Engineer: The target is a bacterial aminoacyl-tRNA synthetase, possibly just one domain of it: MRMSDEEYFRSCVSKERHLAQLLGHHNVEEFCESAGSLWENATVLPKWTRDWQACGPLLAEYELNIAYQHLPDDPHGKAIHIGTTIVHISDHPSKERALMFAIVKAAITLLEHSRHGKH

The starting binder is a nanobody: QVQLQESGGGLVQAGGSLRLSCAASGRTSRIHEMGWYRQAPGKERELVATIRRSGGTNYADSVRGRFTIARDNAKNTVYLQMNSLNPEDTAVYYCNAERLNIDKFSFDDYWGQGTQVTVSS

Structure prediction before any mutation:
Amino acid sequence: MRMSDEEYFRSCVSKERHLAQLLGHHNVEEFCESAGSLWENATVLPKWTRDWQACGPLLAEYELNIAYQHLPDDPHGKAIHIGTTIVHISDHPSKERALMFAIVKAAITLLEHSRHGKH
Amino acid sequence: QVQLQESGGGLVQAGGSLRLSCAASGRTSRIHEMGWYRQAPGKERELVATIRRSGGTNYADSVRGRFTIARDNAKNTVYLQMNSLNPEDTAVYYCNAERLNIDKFSFDDYWGQGTQVTVSS
């Protein structure tokens, strides 16, 4: 069963907050809950799951390898694999949104493996 | 796979300045972050400052505003400018490089031998 649109939106903002923390942003606050805008003090943070211009650079920085897999007996169908991250395309509003979510989720997983426990 | 050579440590009076350098050699192409850590006698090693390949920096609260990290990508070298030094900054300073390990989906850490910084009162 798919998430509601509101649940999906909130999961995206939650992933963005988590990534922001791993990247070392402090005092992250949300303004305008319907827009899901995260701010570090007076500076708006990128919407990594929603804006390709924000998301795409993560691929280059972490040299992420993207694979698409057809899962013939899986009712969810096609999946995106990045490292240990698996995202089912049918769980997202579009293939593009699924890809951005997968990139952000993979970046989070990778950064959590940092030896130094980056902020 | 990566070798780190620190230089620039020494003895300085309180209020003074020092500039540390760390040159990386070997398989440097996937180094995504370099930085400085320090360890005073009887204490755990602590973060001082880091700089990403993209230029993003992070500083420990205790050095923010006094220390500046910079990277020369052409020379694979990072610098730590330390101003307004006080005796609490006395420690061995270690250079660190984190290198992306695609096969393990993780990072490998490389450390220098350390350089002593001593700030006299």
């Amino acid at each position: 069963m798919r998430m509601s649109d509101e649940e999906y939106f909130r999961s995206c903002v939650s992933k963005e907050r988590h990534l922001a923390q791993l990247l070392g942003h402090h005092n992250v606050e949300e303004f305008c809950e319907s827009a899901g805008s995260l701010w570090e003090n007076a500076t708006v943070l990128p919407k990594w799951t929603r804006d390709w211009q924000a998301c795409g650079p993560l691929l280059a920085e972490y040299e992420l390898n993207i694979a698409y897999q057809h899962l013939p007996d899986d009712p969810h169908g096609k999946a995106i694999h990045i490292g240990t991250t698996i995202v089912h395309i049918s769980d997202h509003p579009s293939k593009e949104r699924a890809l951005m979510f997968a990139i952000v989720k993979a970046a989070i997983t990778l950064l959590e493996h940092s030896r130094h426990g980056k902020h | 796979q990566v070798q780190l050579q620190e230089s620039g440590g020494g003895l300085v009076q309180a209020g003074g300045s020092l500039r540390l350098s760390c040159a990386a050699s070997g398989r440097t192409s996937r180094i995504h972050e370099m930085g400085w850590y320090r360890q005073a006698p009887g204490k755990e090693r602590e973060l001082v400052a880091t700089i990403r390949r993209s230029g993003g920096t992070n500083y420990a609260d205790s050095v923010r505003g006094r220390f500046t990290i910079a990277r020369d990508n052409a020379k694979n070298t990072v610098y730590l400018q330390m101003n307004s030094l006080n005796p609490e900054d006395t420690a061995v300073y270690y250079c660190n490089a984190e290198r992306l390990n695609i096969d393990k989906f993780s990072f490998d850490d490389y450390w220098g031998q350390g350089t002593q910084v001593t700030v006299s009162s």

How does it sit, numbering each chain sequentially?

Analyst: Mostly through CDR3. The binder's Leu100, Phe105 and Phe107 gather around the target's Leu110 on a largely nonpolar, helical patch. Around them, binder Arg30 and Asp109 form salt bridges with target Glu63 and Arg115 respectively, and binder Arg52 hydrogen-bonds to the backbone of target Leu23. All structures and outcomes here are computed, and only experiments could confirm them.

Engineer: Call the best design so far the reference. What do R30S in CDR1 and N96S at the base of CDR3 do?

Analyst: That variant ranks lower, so the start remains the reference. No reliable pose emerges. Serine cannot keep Arg30's salt bridge to target Glu63, which may matter, while Asn96 has no steady contact to lose. Either substitution could be responsible.

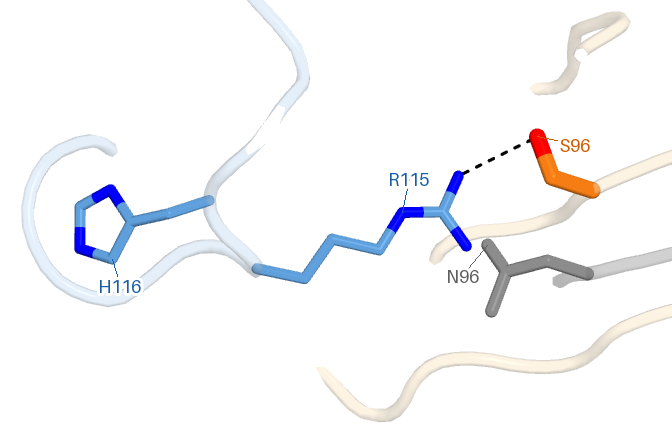
N96S beside target Arg115 and His116, with the old side chain gray, the new one orange and target residues blue. The close-ups each come from a single predicted structure, whose polar contacts are dashed; the text follows the consensus of the predictions, so the two can differ.

Engineer: What about R52M in CDR2?

Analyst: It ranks higher and becomes the reference. Methionine trades the backbone hydrogen bond at target Leu23 for packing against that residue, and a flexible, uncharged chain plausibly suits a leucine neighbor. Binder Glu33 and Thr50 also settle against target His116, though binder Phe107 loses touch with target Tyr62.

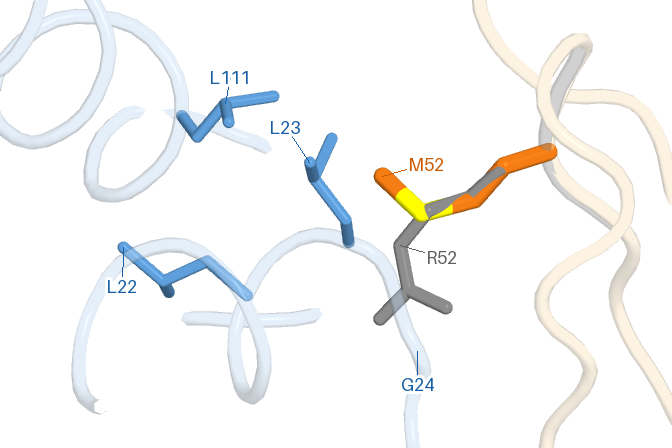
R52M near target Leu22, Leu23 and Gly24, with the old binder laid onto the new pose.

Engineer: And R53D in CDR2 with F107L in CDR3?

Analyst: The pair ranks far lower, with no dependable placement. In the reference, Arg53 pairs with target Glu61, and Phe107 lies against target Leu110, Leu111 and Ser114. Aspartate would face a like charge, and leucine would cover less of the helix, so both are suspects.

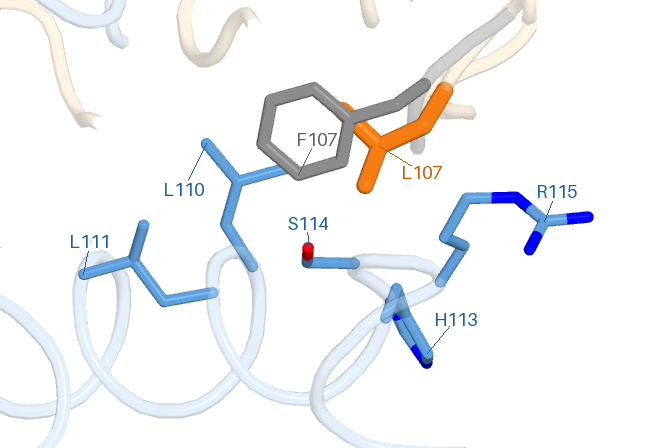
F107L near target Leu110, Leu111 and Ser114, with the variant laid onto the earlier pose.

Engineer: Suppose F107L comes with its CDR3 neighbor F105R instead.

Analyst: This also ranks far lower, and its binding geometry is uncertain. Phe105 normally rests on target Gly83, Ala106, Thr109 and Leu110. Putting a charge on that mostly nonpolar surface is probably costly, although F107L may share the blame.

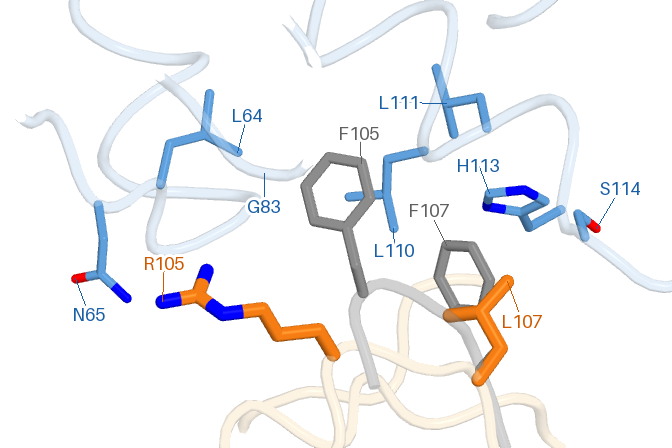
F105R and F107L near target Gly83, Leu110 and Leu111, with the variant laid onto the earlier pose.

Engineer: How do H32F in CDR1 and M52R in CDR2 fare?

Analyst: They rank far lower and yield no trustworthy pose. The variant gives up the methionine against target Leu23 and replaces the histidine against target Tyr62 with a ring that cannot hydrogen-bond. Undoing the earlier gain probably explains some of the drop, and Phe32 may add to it.

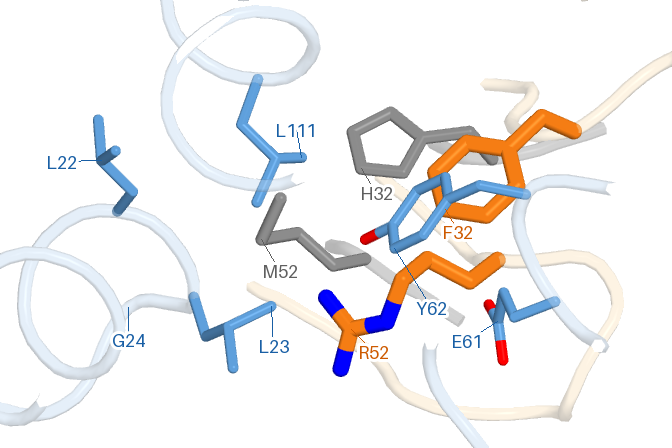
H32F and M52R with target Leu23, Glu61 and Tyr62.

Engineer: What happens with I102Y in CDR3?

Analyst: It ranks lower. Isoleucine leans on target Glu63, whereas tyrosine reaches target Asn65, packing and hydrogen-bonding there. Meanwhile, binder Arg53 switches its salt bridge from target Glu61 to Glu63. The new bonds may not repay the rearrangement that comes with the larger ring.

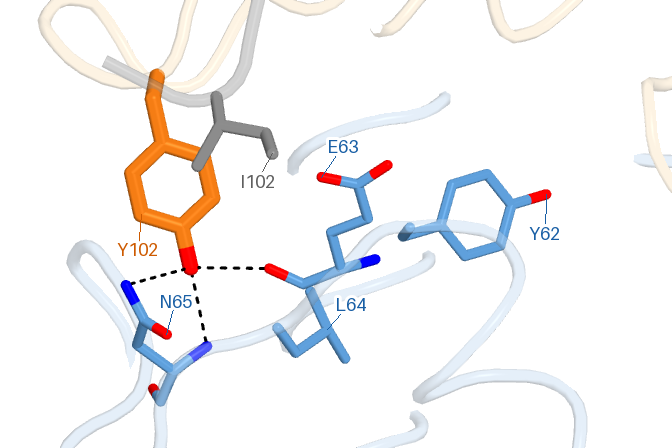
I102Y beside target Glu63, Leu64 and Asn65.

Engineer: And F105L by itself?

Analyst: Far lower in rank, with the binder no longer placed reliably. Leucine keeps the hydrophobic character, so that alone seems insufficient. The surface formed by target Gly83, Ala106, Thr109 and Leu110 appears to need the size or flatness of the phenyl ring.

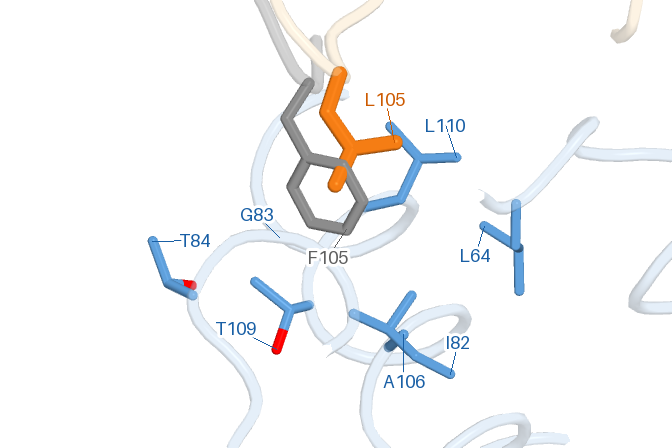
F105L among target Gly83, Ala106, Thr109 and Leu110.

Engineer: What about S54R in CDR2 plus L100F in CDR3?

Analyst: Together they rank far lower, leaving the pose unresolved. Ser54 has no steady partner, but Leu100 fits among target Tyr62, Glu63 and Leu110. A rigid ring might crowd that spot, though its effect cannot be separated from the added arginine's.

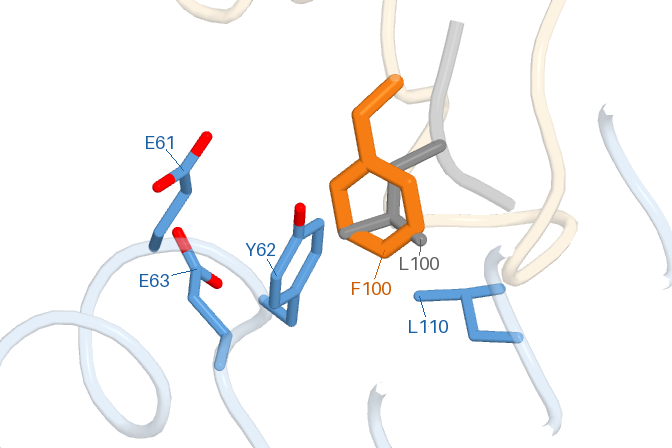
L100F among target Tyr62, Glu63 and Leu110.

Engineer: How about F105Y and S106T, side by side in CDR3?

Analyst: The variant ranks far lower and has no clear binding mode. Tyrosine would bring a hydroxyl toward the nonpolar patch around target Ala106, and threonine adds a branch where Ser106 meets target His113. Either small addition could spoil a close fit.

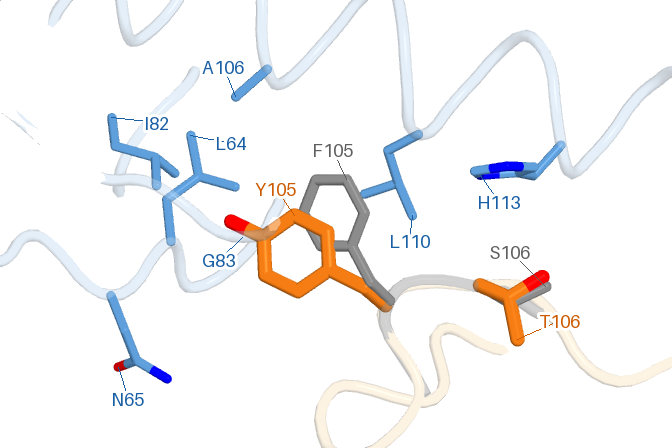
F105Y and S106T near target Ala106, Leu110 and His113.

Engineer: What does R53F do in CDR2?

Analyst: It ranks lower. Phenylalanine lies against target Glu61 and Tyr62, but the salt bridge to Glu61 is gone, and binder Phe105 loses contact with target Gly83. This acidic edge apparently prefers a complementary charge to extra packing.

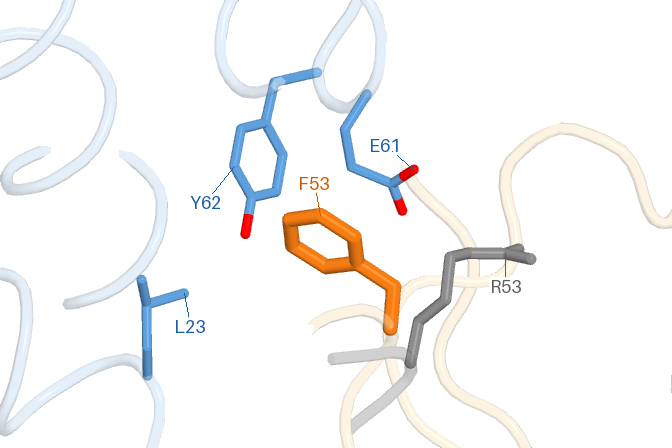
R53F beside target Leu23, Glu61 and Tyr62.

Engineer: And H32V with E33S, both in CDR1?

Analyst: That combination ranks lower. His32's packing on target Tyr62 gives way to a valine that only grazes target Glu61, and serine loses Glu33's hydrogen bond and packing with target His116. The binder shifts, bringing its Tyr37 and Asn96 to target Lys118, which seemingly fails to compensate for the shorter side chains.

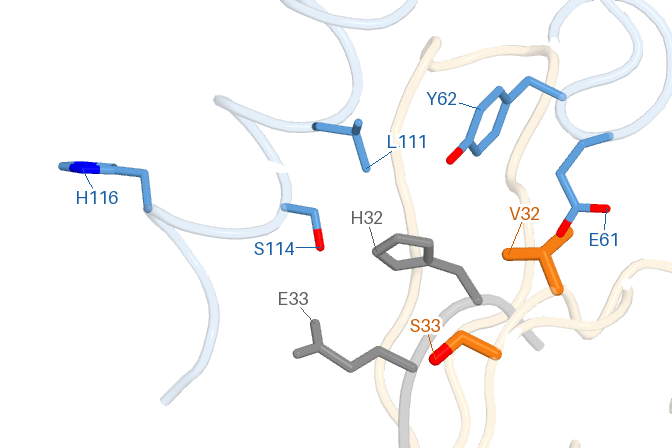
H32V and E33S near target Glu61, Tyr62 and His116.

Engineer: What about G56M in CDR2?

Analyst: It ranks about the same, so the reference keeps glycine. Gly56 only brushes target Leu23, while methionine reaches target His25. Binder Tyr37 loses its contacts with target His116, so gain and loss may cancel.

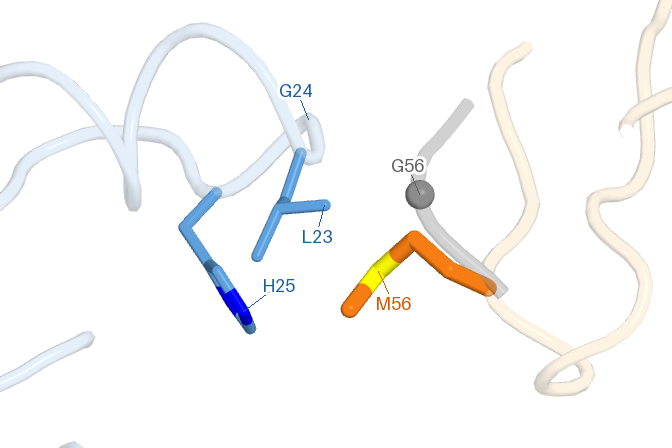
G56M beside target Leu23, Gly24 and His25.

Engineer: How does D109R in CDR3 come out?

Analyst: Far lower in the ranking, and without a credible pose. Asp109 forms a salt bridge with target Arg115. Reversing its charge probably turns attraction into repulsion, especially with target Lys118 also nearby.

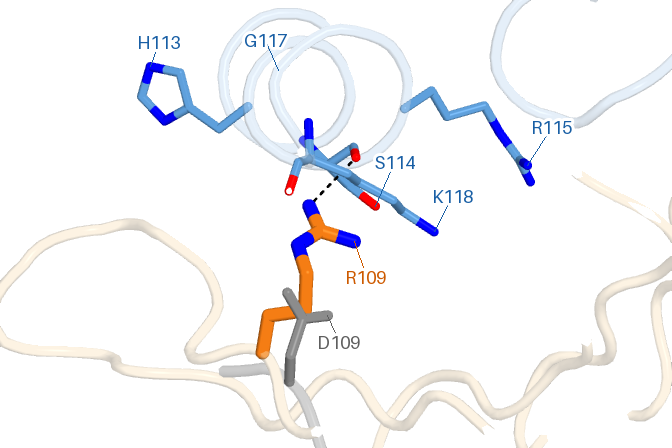
D109R near target Ser114, Arg115 and Lys118.

Engineer: And T50V in CDR2 with F105V in CDR3?

Analyst: These rank far lower, and the complex is poorly defined. Thr50, which touches target His116, loses its hydroxyl, while Phe105 loses the ring spanning target Ala106, Thr109 and Leu110. Given F105L, the missing ring could be enough, but T50V is not assessed alone.

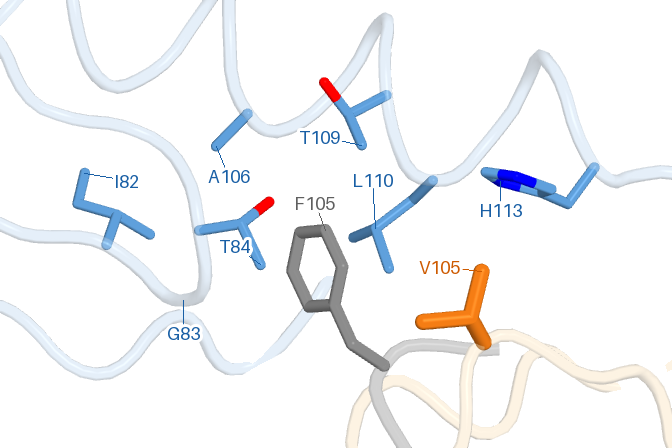
F105V among target Gly83, Ala106, Thr109 and Leu110.

Engineer: What comes of L100A and S106P in CDR3?

Analyst: The variant ranks far lower, with no convincing docking. Alanine would remove most of Leu100's reach toward target Tyr62, Glu63 and Leu110. Proline could distort the loop where Ser106 rests on target His113. Their effects cannot be told apart.

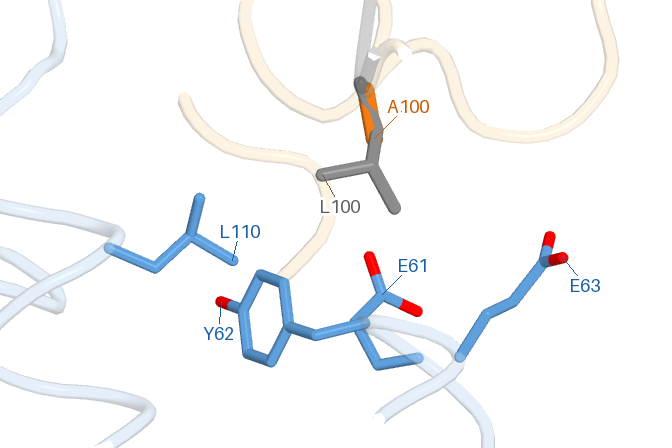
L100A near target Tyr62, Glu63 and Leu110, with the variant laid onto the earlier pose.

Engineer: How about T57I in CDR2 with I102V in CDR3?

Analyst: This ranks higher, and both substitutions join Met52 in the reference. Residue 57 keeps its hydrogen bond to target His26, made through the binder's backbone, and valine touches target Glu63 as isoleucine does. Binder Tyr37 loses its hold on target His116. These contacts explain neither the gain nor which substitution supplies it.

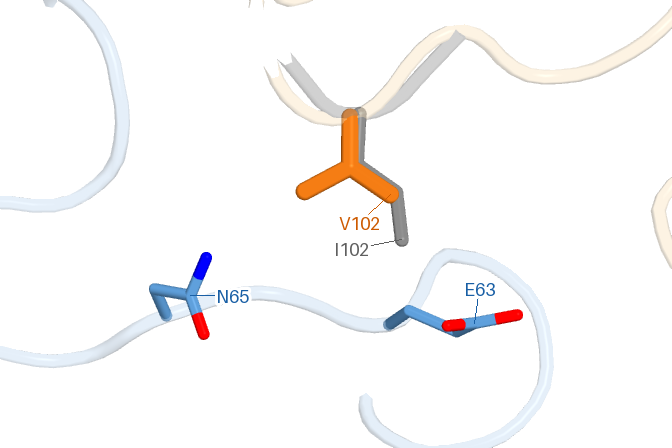
I102V beside target Glu63 and Asn65.

Engineer: What does M52W do in CDR2?

Analyst: It ranks lower, so methionine stays. Tryptophan retains packing on target Leu23 and adds target His116. The contacts offer no clear cause, though the bulky ring may sit awkwardly in these surroundings.

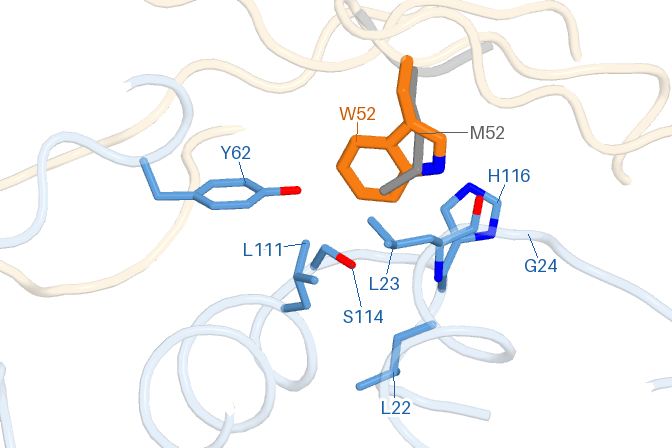
M52W near target Leu23, Gly24 and His116.

Engineer: And M52W together with E33K in CDR1?

Analyst: That pair ranks far higher and becomes the reference. Where Glu33 only skims target Ser114 and Arg115, lysine hydrogen-bonds to Ser114. Trp52 now hydrogen-bonds to the backbone of target Leu22 and lies against Leu23 and Gly24. Binder His32 gains a hydrogen bond to target Tyr62, and binder Ile57 pairs backbones with target Gly24, although binder Phe105 leaves target Gly83 and Ala106.

Only E33K separates this from the previous variant, so lysine makes the difference when tryptophan is present, perhaps by letting the ring seat differently. Its value alongside methionine is unknown.

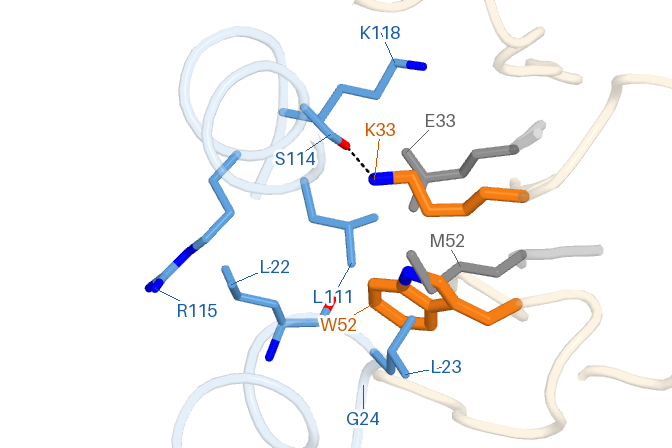
M52W and E33K with target Leu22, Leu23, Gly24 and Ser114.

Engineer: What about N96S and A97L at the base of CDR3?

Analyst: They rank far lower, and the reference stands. Neither position holds a steady target contact before or after. Yet binder Leu100 loses target Glu63 and binder Phe107 loses target Tyr62, while binder His32 gains target Leu111. That suggests an indirect effect on the loop's support, though the contacts hardly explain so large a drop.

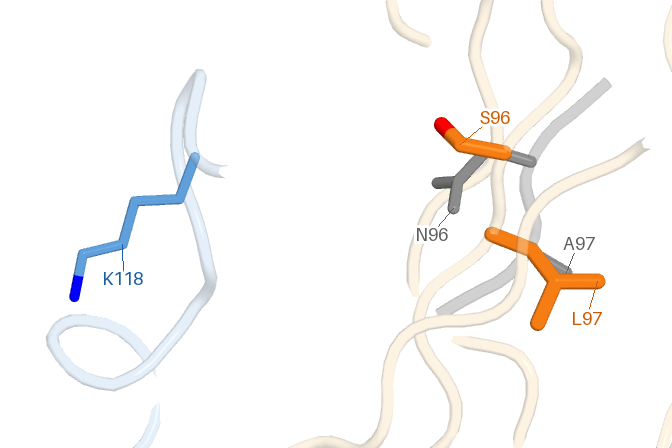
N96S and A97L with target Lys118.

Engineer: Which design is best overall?

Analyst: The one carrying E33K, R52W, T57I and I102V, which ranks far higher than the start and has a confidently predicted interface: QVQLQESGGGLVQAGGSLRLSCAASGRTSRIHKMGWYRQAPGKERELVATIWRSGGINYADSVRGRFTIARDNAKNTVYLQMNSLNPEDTAVYYCNAERLNVDKFSFDDYWGQGTQVTVSS

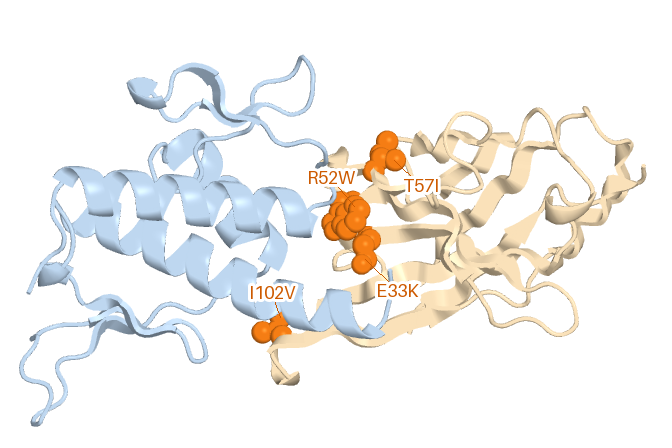
The final complex, with the target pale blue, the binder pale orange and side chains that differ from the start as orange spheres.

Engineer: So what does this target want from a binder?

Analyst: The predictions favor a closely fitted hydrophobic center, with binder Leu100, Phe105 and Phe107 around target Leu110. The case for phenylalanine at 105 is clearest, since even leucine alone ranks far lower. Evidence for the other two comes from paired substitutions.

Around that center they favor complementary charges: binder Arg53 against target Glu61, probably binder Arg30 against target Glu63, and binder Asp109 toward the target's basic stretch, where its final partner is Lys118. They also favor binder Trp52 and Lys33 together, engaging target Leu22 through Gly24 and Ser114 respectively. A compact aliphatic residue suits binder position 102, while position 57 makes its hydrogen bonds through the backbone.

For predicted affinity, avoid resizing the hydrophobic center, removing or reversing those salt-bridging charges, and placing tryptophan at binder position 52 while Glu33 remains. Be cautious at the base of CDR3 too, where residues with no steady target contact may still shape the loop that carries the interface.